Interviewer: The target is a Pseudomonas phage tail assembly chaperone-like domain: MNDVSIDVFPSLIPSKEGLELLEWSSIRVRRDQLLRETDHTQVQDCPLSDVQRTQAAAYRKLLRDVPQDVGDPFTVVWPEMPAFLQYSK

The starting design is an antibody Fv: VH: QVQLVQSGAEVKKPGSSVKVSCKASGYSLSLQYIHWVRQAPGQGLEWIGWILPFFGQTEYNEKFKGKATITADESTNTAYMELSSLRSEDTAVYYCARSEKGRRIAYWGQGTLVTVSS VL: DIQMTQSPSTLSASVGDRVTITCRSSQSLLSYDGNNFLEWYQQKPGKAPKLLIYKASNLQSGVPARFSGSGSGTEFTLTISSLQPDDFATYYCFQRYSLPYTFGQGTKVEVK

The two are predicted to dock like this:
């Protein structure tokens, strides 16, 4: 009888490390998507005010820094996208 | 040279409110995390929350939600923390502090003593 | 919340001594990229805290080389290799791994 569910019954609950790796992958995907959605703000022809250019650059820097600057992936507080970027698409 | 200068000491009655200011010189607060930390007399340090002033975005320690409100005024390069419904246990020194590269908290104001007594 | 416990609570030492302060966290502060989100602060009476060490072992700019940090996961150590008169103060560890951020209760280093 090889009821492997007793002896080598793998936990159906992922390890803390495994859940963290999955969450980090999700974080990088979200960061990259938000960067792609704002790439247009980085070309010289984009019709933005000086303040809007500063906001876009700052937002993008905060996004790039998220994976390096936070420890716990489950408590990431994402920088809010400036309102003028949410409509520009 | 980065400097954070806080408003002066306050003596308040229970039930009132107080607003502590934190004015930066030598750089803009706009794109930096500004933290608030308290220290009750003879006690250790407690993190209250932060604001990212340019975005108006805040995060609070749940212990202080409803007690503390963190704001910023970019035109005066000043962050604020308001404490409401003051009680004697709110007596403490309150610090503002700015993060730098890697979000480590490197620059601190001189502290503001808030005393709540009847 | 991650609890941070320092030992000892008070330490008596003389100028020139090697001083070691320990900080234990209730959860690991080690992120997947190998960084520990642990900082050390120095505070003198009536003054604001001063950052000494970030990410467990990195010396903040302007901090004397006699200060060092070590450890990983749940146990961390601040070491002062040769105590100077300016080093009598209270030291705090601080985790910035997970919200809410929390400090240790502090270790007072005082004249023997």
């Amino acid at each position: 009888m090889n009821d492997v569910s007793i002896d080598v019954f793998p936990s159906l609950i992922p390890s803390k490390e495994g859940l963290e790796l999955l969450e980090w992958s999700s974080i990088r995907v979200r960061r990259d998507q938000l960067l792609r959605e704002t790439d247009h703000t980085q070309v010289q022809d984009c019709p933005l005010s000086d303040v809007q250019r500063t906001q876009a650059a700052a937002y993008r820097k905060l996004l790039r820094d998220v994976p390096q600057d936070v420890g716990d992936p489950f408590t990431v507080v994402w920088p809010e996208m400036p309102a003028f970027l949410q409509y520009s698409k | 040279q980065v400097q954070l200068v806080q408003s002066g000491a306050e003596v308040k009655k229970p039930g009132s409110s107080v607003k502590v200011s934190c004015k930066a010189s030598g750089y803009s607060l706009s794109l930096q995390y500004i933290h608030w930390v308290r220290q009750a007399p003879g006690q250790g340090l407690e993190w209250i929350g932060w604001i990212l002033p340019f975005f108006g975005q805040t995060e609070y320690n749940e212990k202080f939600k409803g007690k503390a409100t963190i704001t910023a005024d970019e035109s005066t390069n000043t962050a604020y923390m308001e404490l409401s419904s003051l009680r004697s246990e709110d007596t403490a020194v309150y610090y503002c502090a700015r993060s730098e590269k890697g979000r480590r908290i490197a620059y601190w104001g001189q502290g503001t003593l808030v005393t709540v007594s009847s | 919340d991650i609890q941070m416990t320092q030992s000892p609570s008070t330490l008596s030492a003389s100028v020139g001594d090697r001083v070691t302060i320990t900080c234990r966290s209730s959860q690991s502060l080690l992120s997947y990229d190998g960084n520990n989100f642990l900082e050390w602060y120095q505070q003198k009476p009536g003054k604001a805290p001063k950052l000494l060490i970030y990410k467990a072992s990195n010396l903040q700019s302007g901090v004397p080389a006699r200060f060092s940090g070590s450890g990983s996961g749940t146990e961390f150590t601040l070491t002062i290799s040769s105590l100077q008169p300016d080093d009598f103060a209270t030291y705090y560890c601080f985790q910035r791994y997970s919200l809410p951020y929390t400090f240790g209760q502090g270790t007072k280093v005082e004249v023997k």

How does it sit?

Designer: Numbering each chain sequentially, the heavy chain (HC) covers target helix residues Q55 to L62 and loop residues V77 to P82. The light chain (LC) grips the target's D69 to D72 stretch and reaches the helix bearing E20 and W24. All structures and changes in binding here are computed, not measured.

Interviewer: HC Y33 rests on target L62, and HC W50 on target V77. Would a mutant with Y33L and W50Y lose grip?

Designer: Yes, its predicted grip loosens. L33 finds no steady partner and Y50 only grazes V77. Smaller side chains probably cover this greasy patch less well, though neither mutation is isolated.

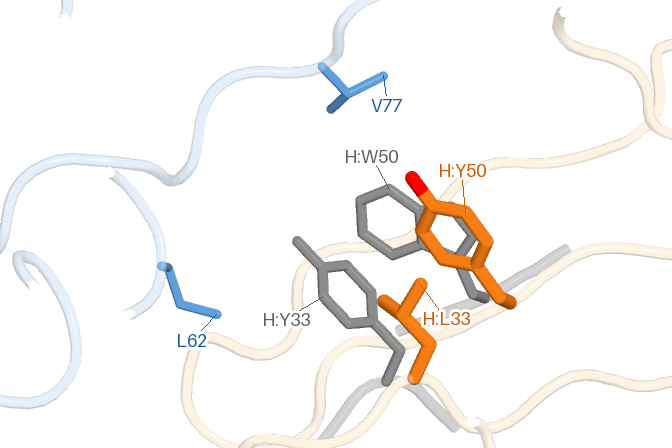
HC W50Y and Y33L near target L62 and V77, with old side chains gray, new ones orange and target residues blue. These views use one predicted model apiece and draw its polar contacts as dashes; the description keeps to bonds found in a majority of the models.

Interviewer: HC R103 lies against target D69, and LC S98 hydrogen-bonds to target D72. Do HC R103S and LC S98T bind better or worse?

Designer: Worse, by prediction, despite new hydrogen bonds from S103 to the target's Q68 backbone and from T98 to its T75. Removing a positive charge beside acidic D69 may contribute.

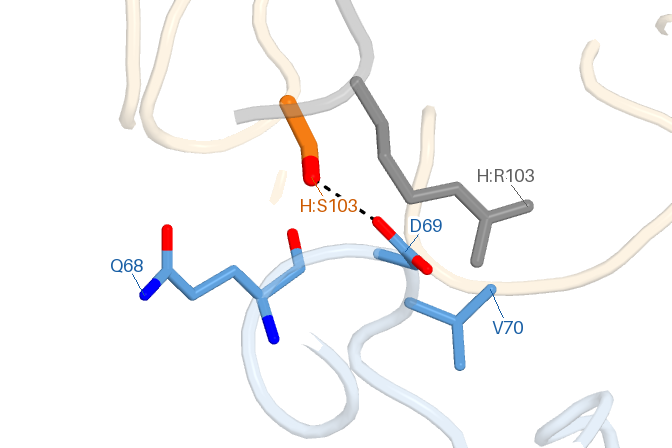
HC R103S with target Q68, D69 and V70.

Interviewer: LC F37 lies across target D69, V70 and G71. Does F37I give the target a stronger partner?

Designer: No, a much weaker one is predicted, with no reliable placement. A flat ring probably fits this stretch as branched isoleucine cannot.

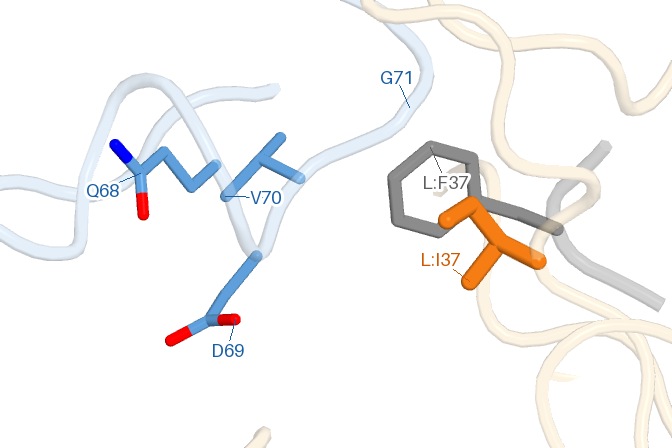
LC F37I with target Q68 through G71.

Interviewer: HC F54 touches target Q55. Suppose I say F54M impairs recognition. True?

Designer: Not true; predicted recognition improves, and this becomes the working design. M54 keeps Q55 and adds target A58, perhaps because a flexible chain follows the helix better.

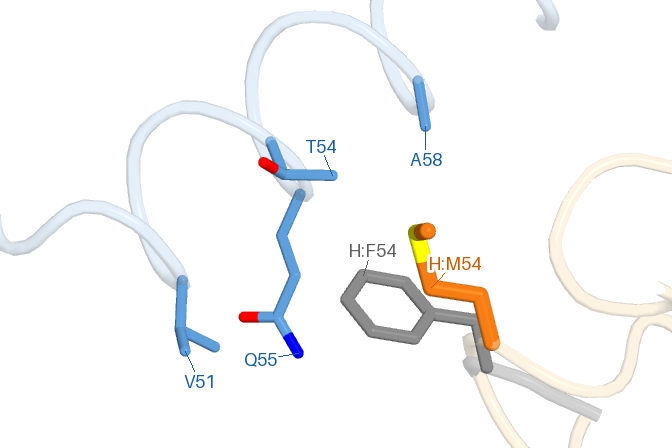
HC F54M with target T54, Q55 and A58.

Interviewer: HC Q57 hydrogen-bonds to the backbone of target W78 and E80. LC Y97 lies on target G71 and D72 and hydrogen-bonds to E20. Would HC Q57V with LC Y97D loosen the grip?

Designer: Yes, greatly in the prediction, and no convincing pose emerges. Valine lacks a hydrogen-bonding side chain, while aspartate may be repelled by E20 and D72.

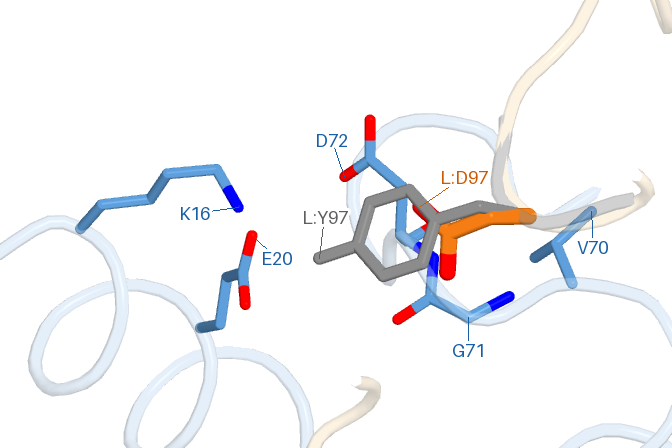
LC Y97D, laid onto the earlier design's pose, with target E20, G71 and D72.

Interviewer: LC D33 has no steady partner. Is D33Y better or worse?

Designer: Neither; computed binding is about equal, so the working design stands. The ring settles on target W24 and P67, but HC L31 loses target A58, possibly offsetting that.

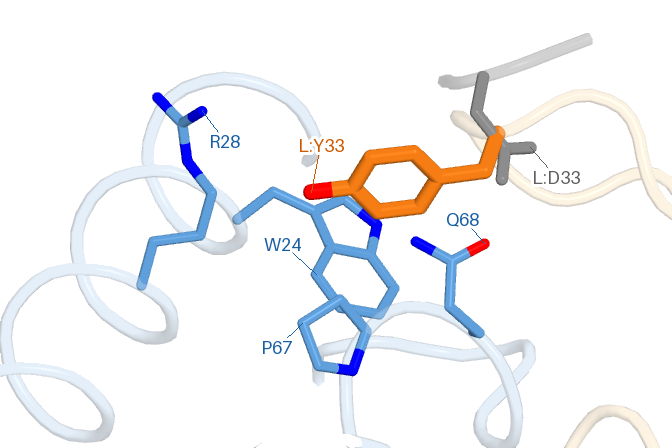
LC D33Y with target W24, R28 and P67.

Interviewer: Take LC Y97 alone, beside target E20, G71 and D72. Does Y97Q make a stronger partner?

Designer: No, a far weaker one in the model. Backbone bonds to G71 and D72 survive, but the E20 bond goes, suggesting that the tyrosine side chain itself matters.

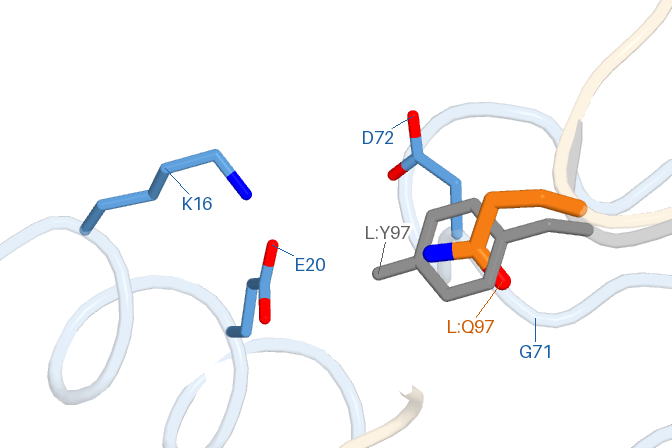
LC Y97Q with target E20, G71 and D72.

Interviewer: At that same site, LC Y97N would impair recognition. True?

Designer: True, and the predicted loss is large. Asparagine bonds to the target's D72 backbone but misses E20 and no longer packs against D72. A small amide seems a poor substitute for the ring.

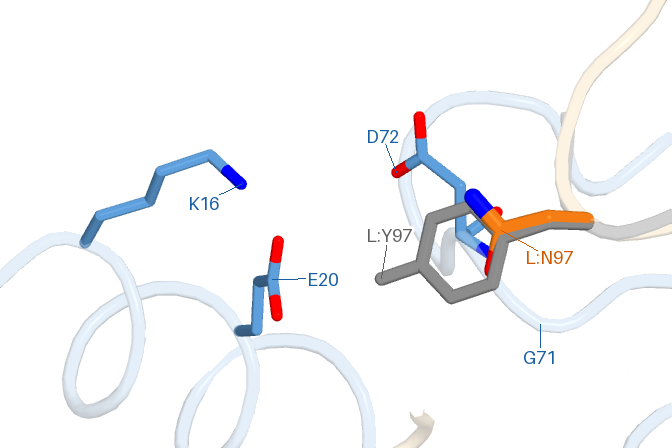
LC Y97N with target E20, G71 and D72.

Interviewer: In the working design, HC Y33 hydrogen-bonds to target D69 and HC L52 touches target L62. Would Y33W with L52R lose grip?

Designer: No, the expected grip holds, and the mutant is not carried forward. W33 covers L62 and D69, and R52 forms a salt bridge with D69. However, LC R96 loses its bond to D69's backbone and HC Q57 its bond to target E80, so gains and losses may cancel.

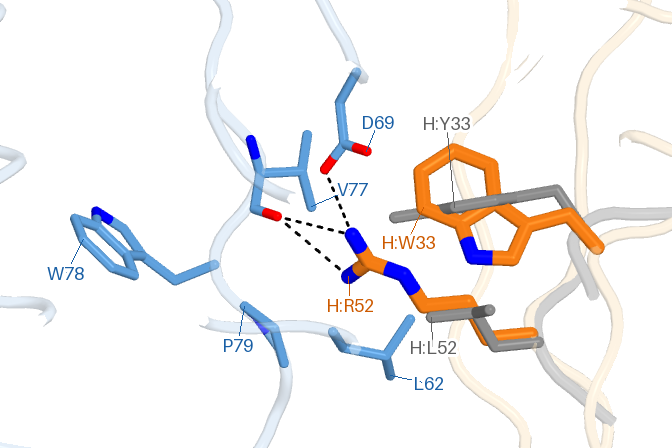
HC L52R and Y33W with target L62, D69 and V77.

Interviewer: HC F55 contacts target A58, Y59, L62 and P82, while LC D33 has no partner. Better or worse with HC F55V and LC D33Y?

Designer: Better, by prediction, and both enter the working design. V55 sits on target E80 and P82, and HC M54 gains Y59. LC Y33 lies on target W24 and P67 and hydrogen-bonds to R28. Since D33Y alone is neutral, valine probably helps, alone or with it, by giving its neighbors room.

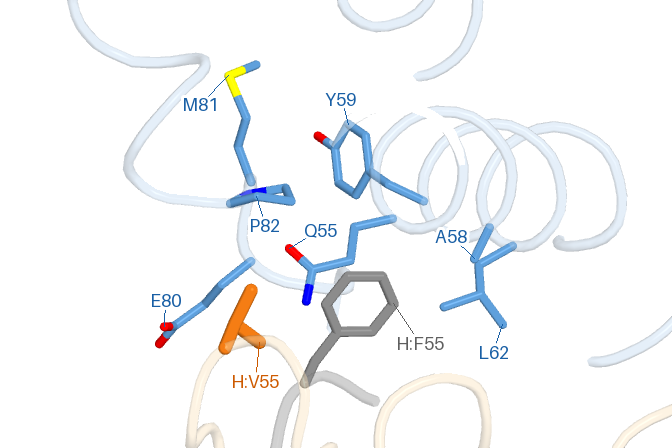
HC F55V with target Y59, L62, E80 and P82.

Interviewer: HC Y33 now touches target L62, and LC Y97 holds target G71 and D72. Do HC Y33N and LC Y97I make a stronger partner?

Designer: No, a much weaker one is predicted, with no dependable pose. Both rings disappear, and losing Y97 could be enough.

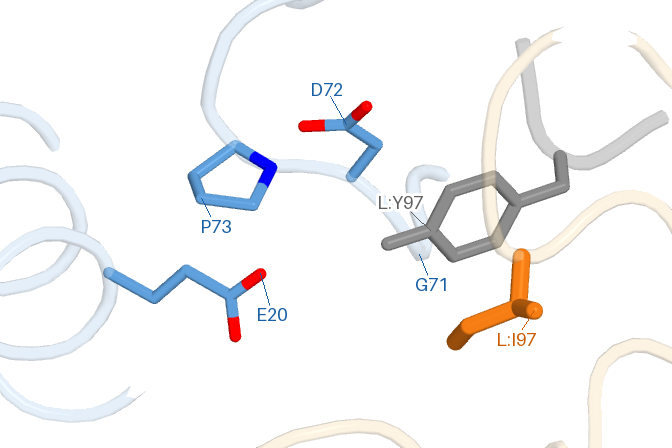
LC Y97I with target E20, G71 and D72.

Interviewer: LC N35 hydrogen-bonds to target Q68. Is it true that N35F impairs recognition?

Designer: No, modelled recognition stays steady, so N35 remains. F35 and LC F37 both lean on Q68, apparently making up for the bond.

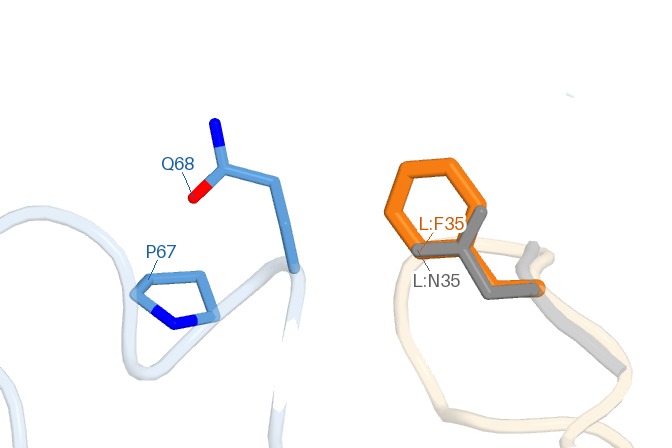
LC N35F with target P67 and Q68.

Interviewer: HC V55 touches target E80 and P82, and LC Y97 target G71 and D72. Would HC V55M with LC Y97S lose grip?

Designer: Yes, the predicted grip loosens sharply. M55 trades E80 for target Y59, and S97 keeps only a backbone bond to D72. The missing ring is a likely cause, leaving methionine's effect unclear.

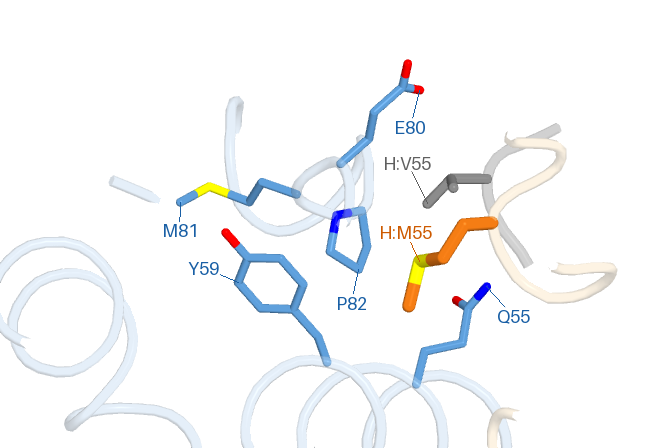
HC V55M with target Y59, E80 and P82.

Interviewer: What about LC Y97M alone, against the same G71 and D72: better or worse?

Designer: Far worse, as computed. Methionine retains both contacts and the backbone bond, so those don't explain the drop. The E20 bond is already absent from the working design, which points toward the ring's shape.

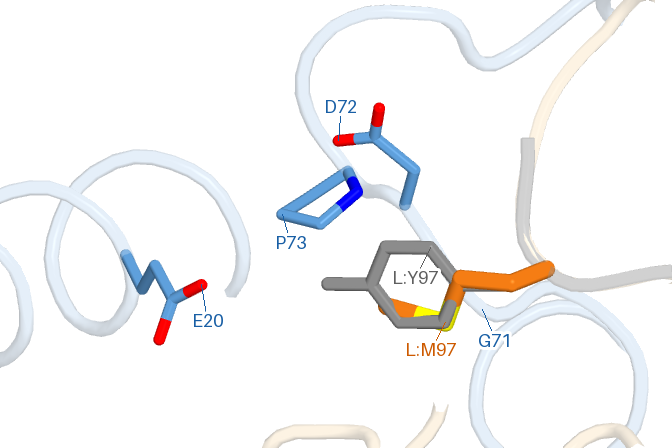
LC Y97M with target E20, G71 and D72.

Interviewer: HC M54 covers target Q55, A58 and Y59, and HC V55 touches E80 and P82. Do M54F and V55F give a stronger partner?

Designer: No, the model gives a far weaker one. F54 leaves A58 and Y59, F55 moves onto Y59 and L62, and HC L52 loses target L62 and P79. Adjacent rings may crowd this site.

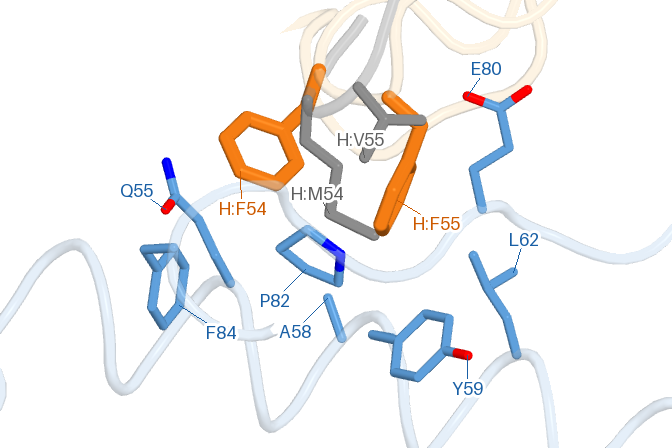
HC V55F and M54F with target Q55, Y59, L62 and P82.

Interviewer: HC Q57 still bonds to the backbone of target W78 and E80. Q57P would impair recognition. True?

Designer: Not true; predicted recognition is about unchanged, and Q57 stays. Proline rests on target V77 while HC V55 gains P79, so packing can apparently replace those bonds.

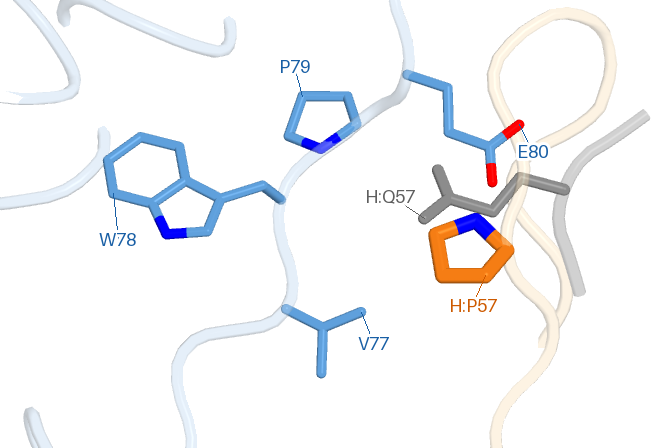
HC Q57P with target V77 through E80.

Interviewer: HC L31 touches target T54 and A58, and LC S31 touches target G71. Would HC L31E with LC S31Q lose grip?

Designer: No, the predicted grip tightens, and both join the working design. E31 keeps only A58, while the longer Q31 adds target W24 and hydrogen-bonds to the backbone of P67 and V70. That reach is a plausible reason, though neither mutation is isolated.

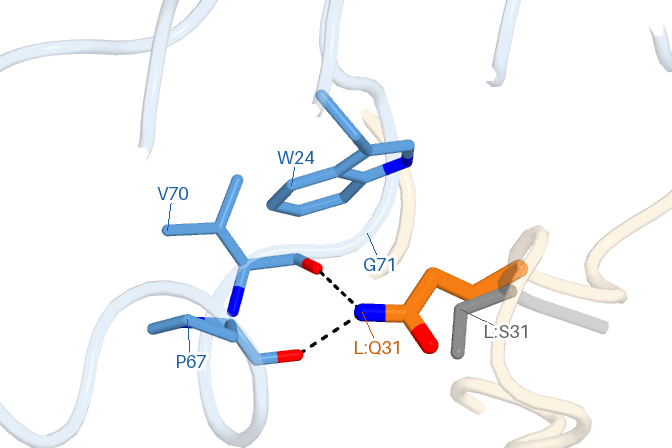
LC S31Q with target W24, P67, V70 and G71.

Interviewer: With HC Q57 on target W78 to E80 and LC Y97 on G71 and D72, are HC Q57H and LC Y97N better or worse?

Designer: Much worse, by prediction, with no trustworthy pose. Y97N is damaging by itself, so this says little about histidine.

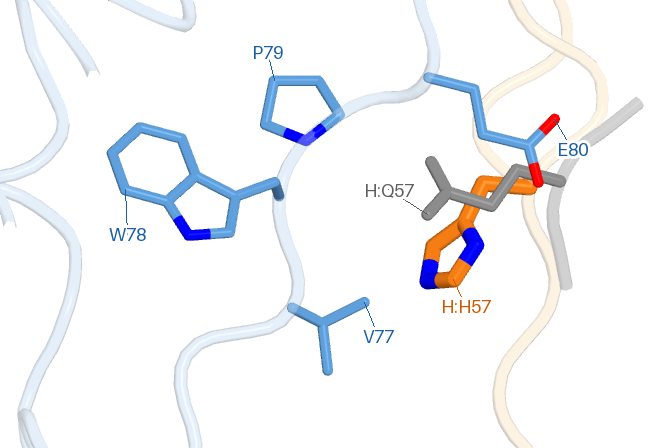
HC Q57H, laid onto the earlier design's pose, with target V77 through E80.

Interviewer: Which design comes out best?

Designer: The one carrying HC L31E, F54M and F55V with LC S31Q and D33Y. It is predicted to bind far better than the start, with a confidently modelled interface: VH: QVQLVQSGAEVKKPGSSVKVSCKASGYSLSEQYIHWVRQAPGQGLEWIGWILPMVGQTEYNEKFKGKATITADESTNTAYMELSSLRSEDTAVYYCARSEKGRRIAYWGQGTLVTVSS VL: DIQMTQSPSTLSASVGDRVTITCRSSQSLLQYYGNNFLEWYQQKPGKAPKLLIYKASNLQSGVPARFSGSGSGTEFTLTISSLQPDDFATYYCFQRYSLPYTFGQGTKVEVK

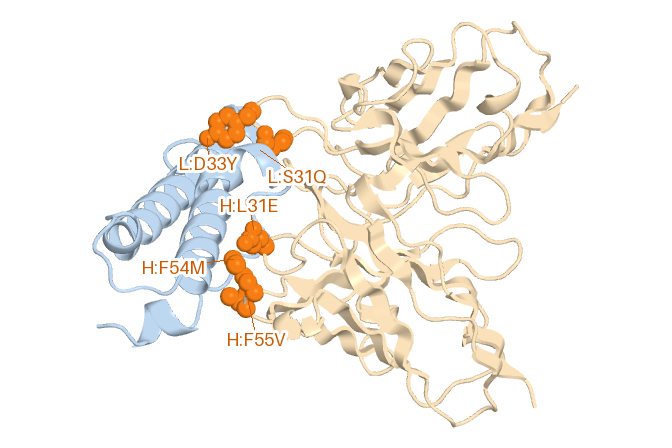
The final complex, target pale blue and binder pale orange, with side chains that differ from the start as orange spheres.

Interviewer: What does this target want from a binder?

Designer: The predictions favor rings against its D69 to D72 stretch: phenylalanine at LC 37 and tyrosine at LC 97. Near its W24 and P67, they favor LC glutamine 31 reaching the backbone, in a design with glutamate at HC 31 and tyrosine at LC 33. Against its Q55 to Y59 helix and P82, they favor flexible methionine at HC 54 beside small valine at HC 55. HC 57 and LC 35 allow some variation.

They disfavor non-aromatic replacements at LC 37 or 97, paired phenylalanines at HC 54 and 55, shrinking HC Y33 and W50 together, and combining HC R103S with LC S98T. Extra hydrogen bonds or a salt bridge do not by themselves ensure better predicted binding.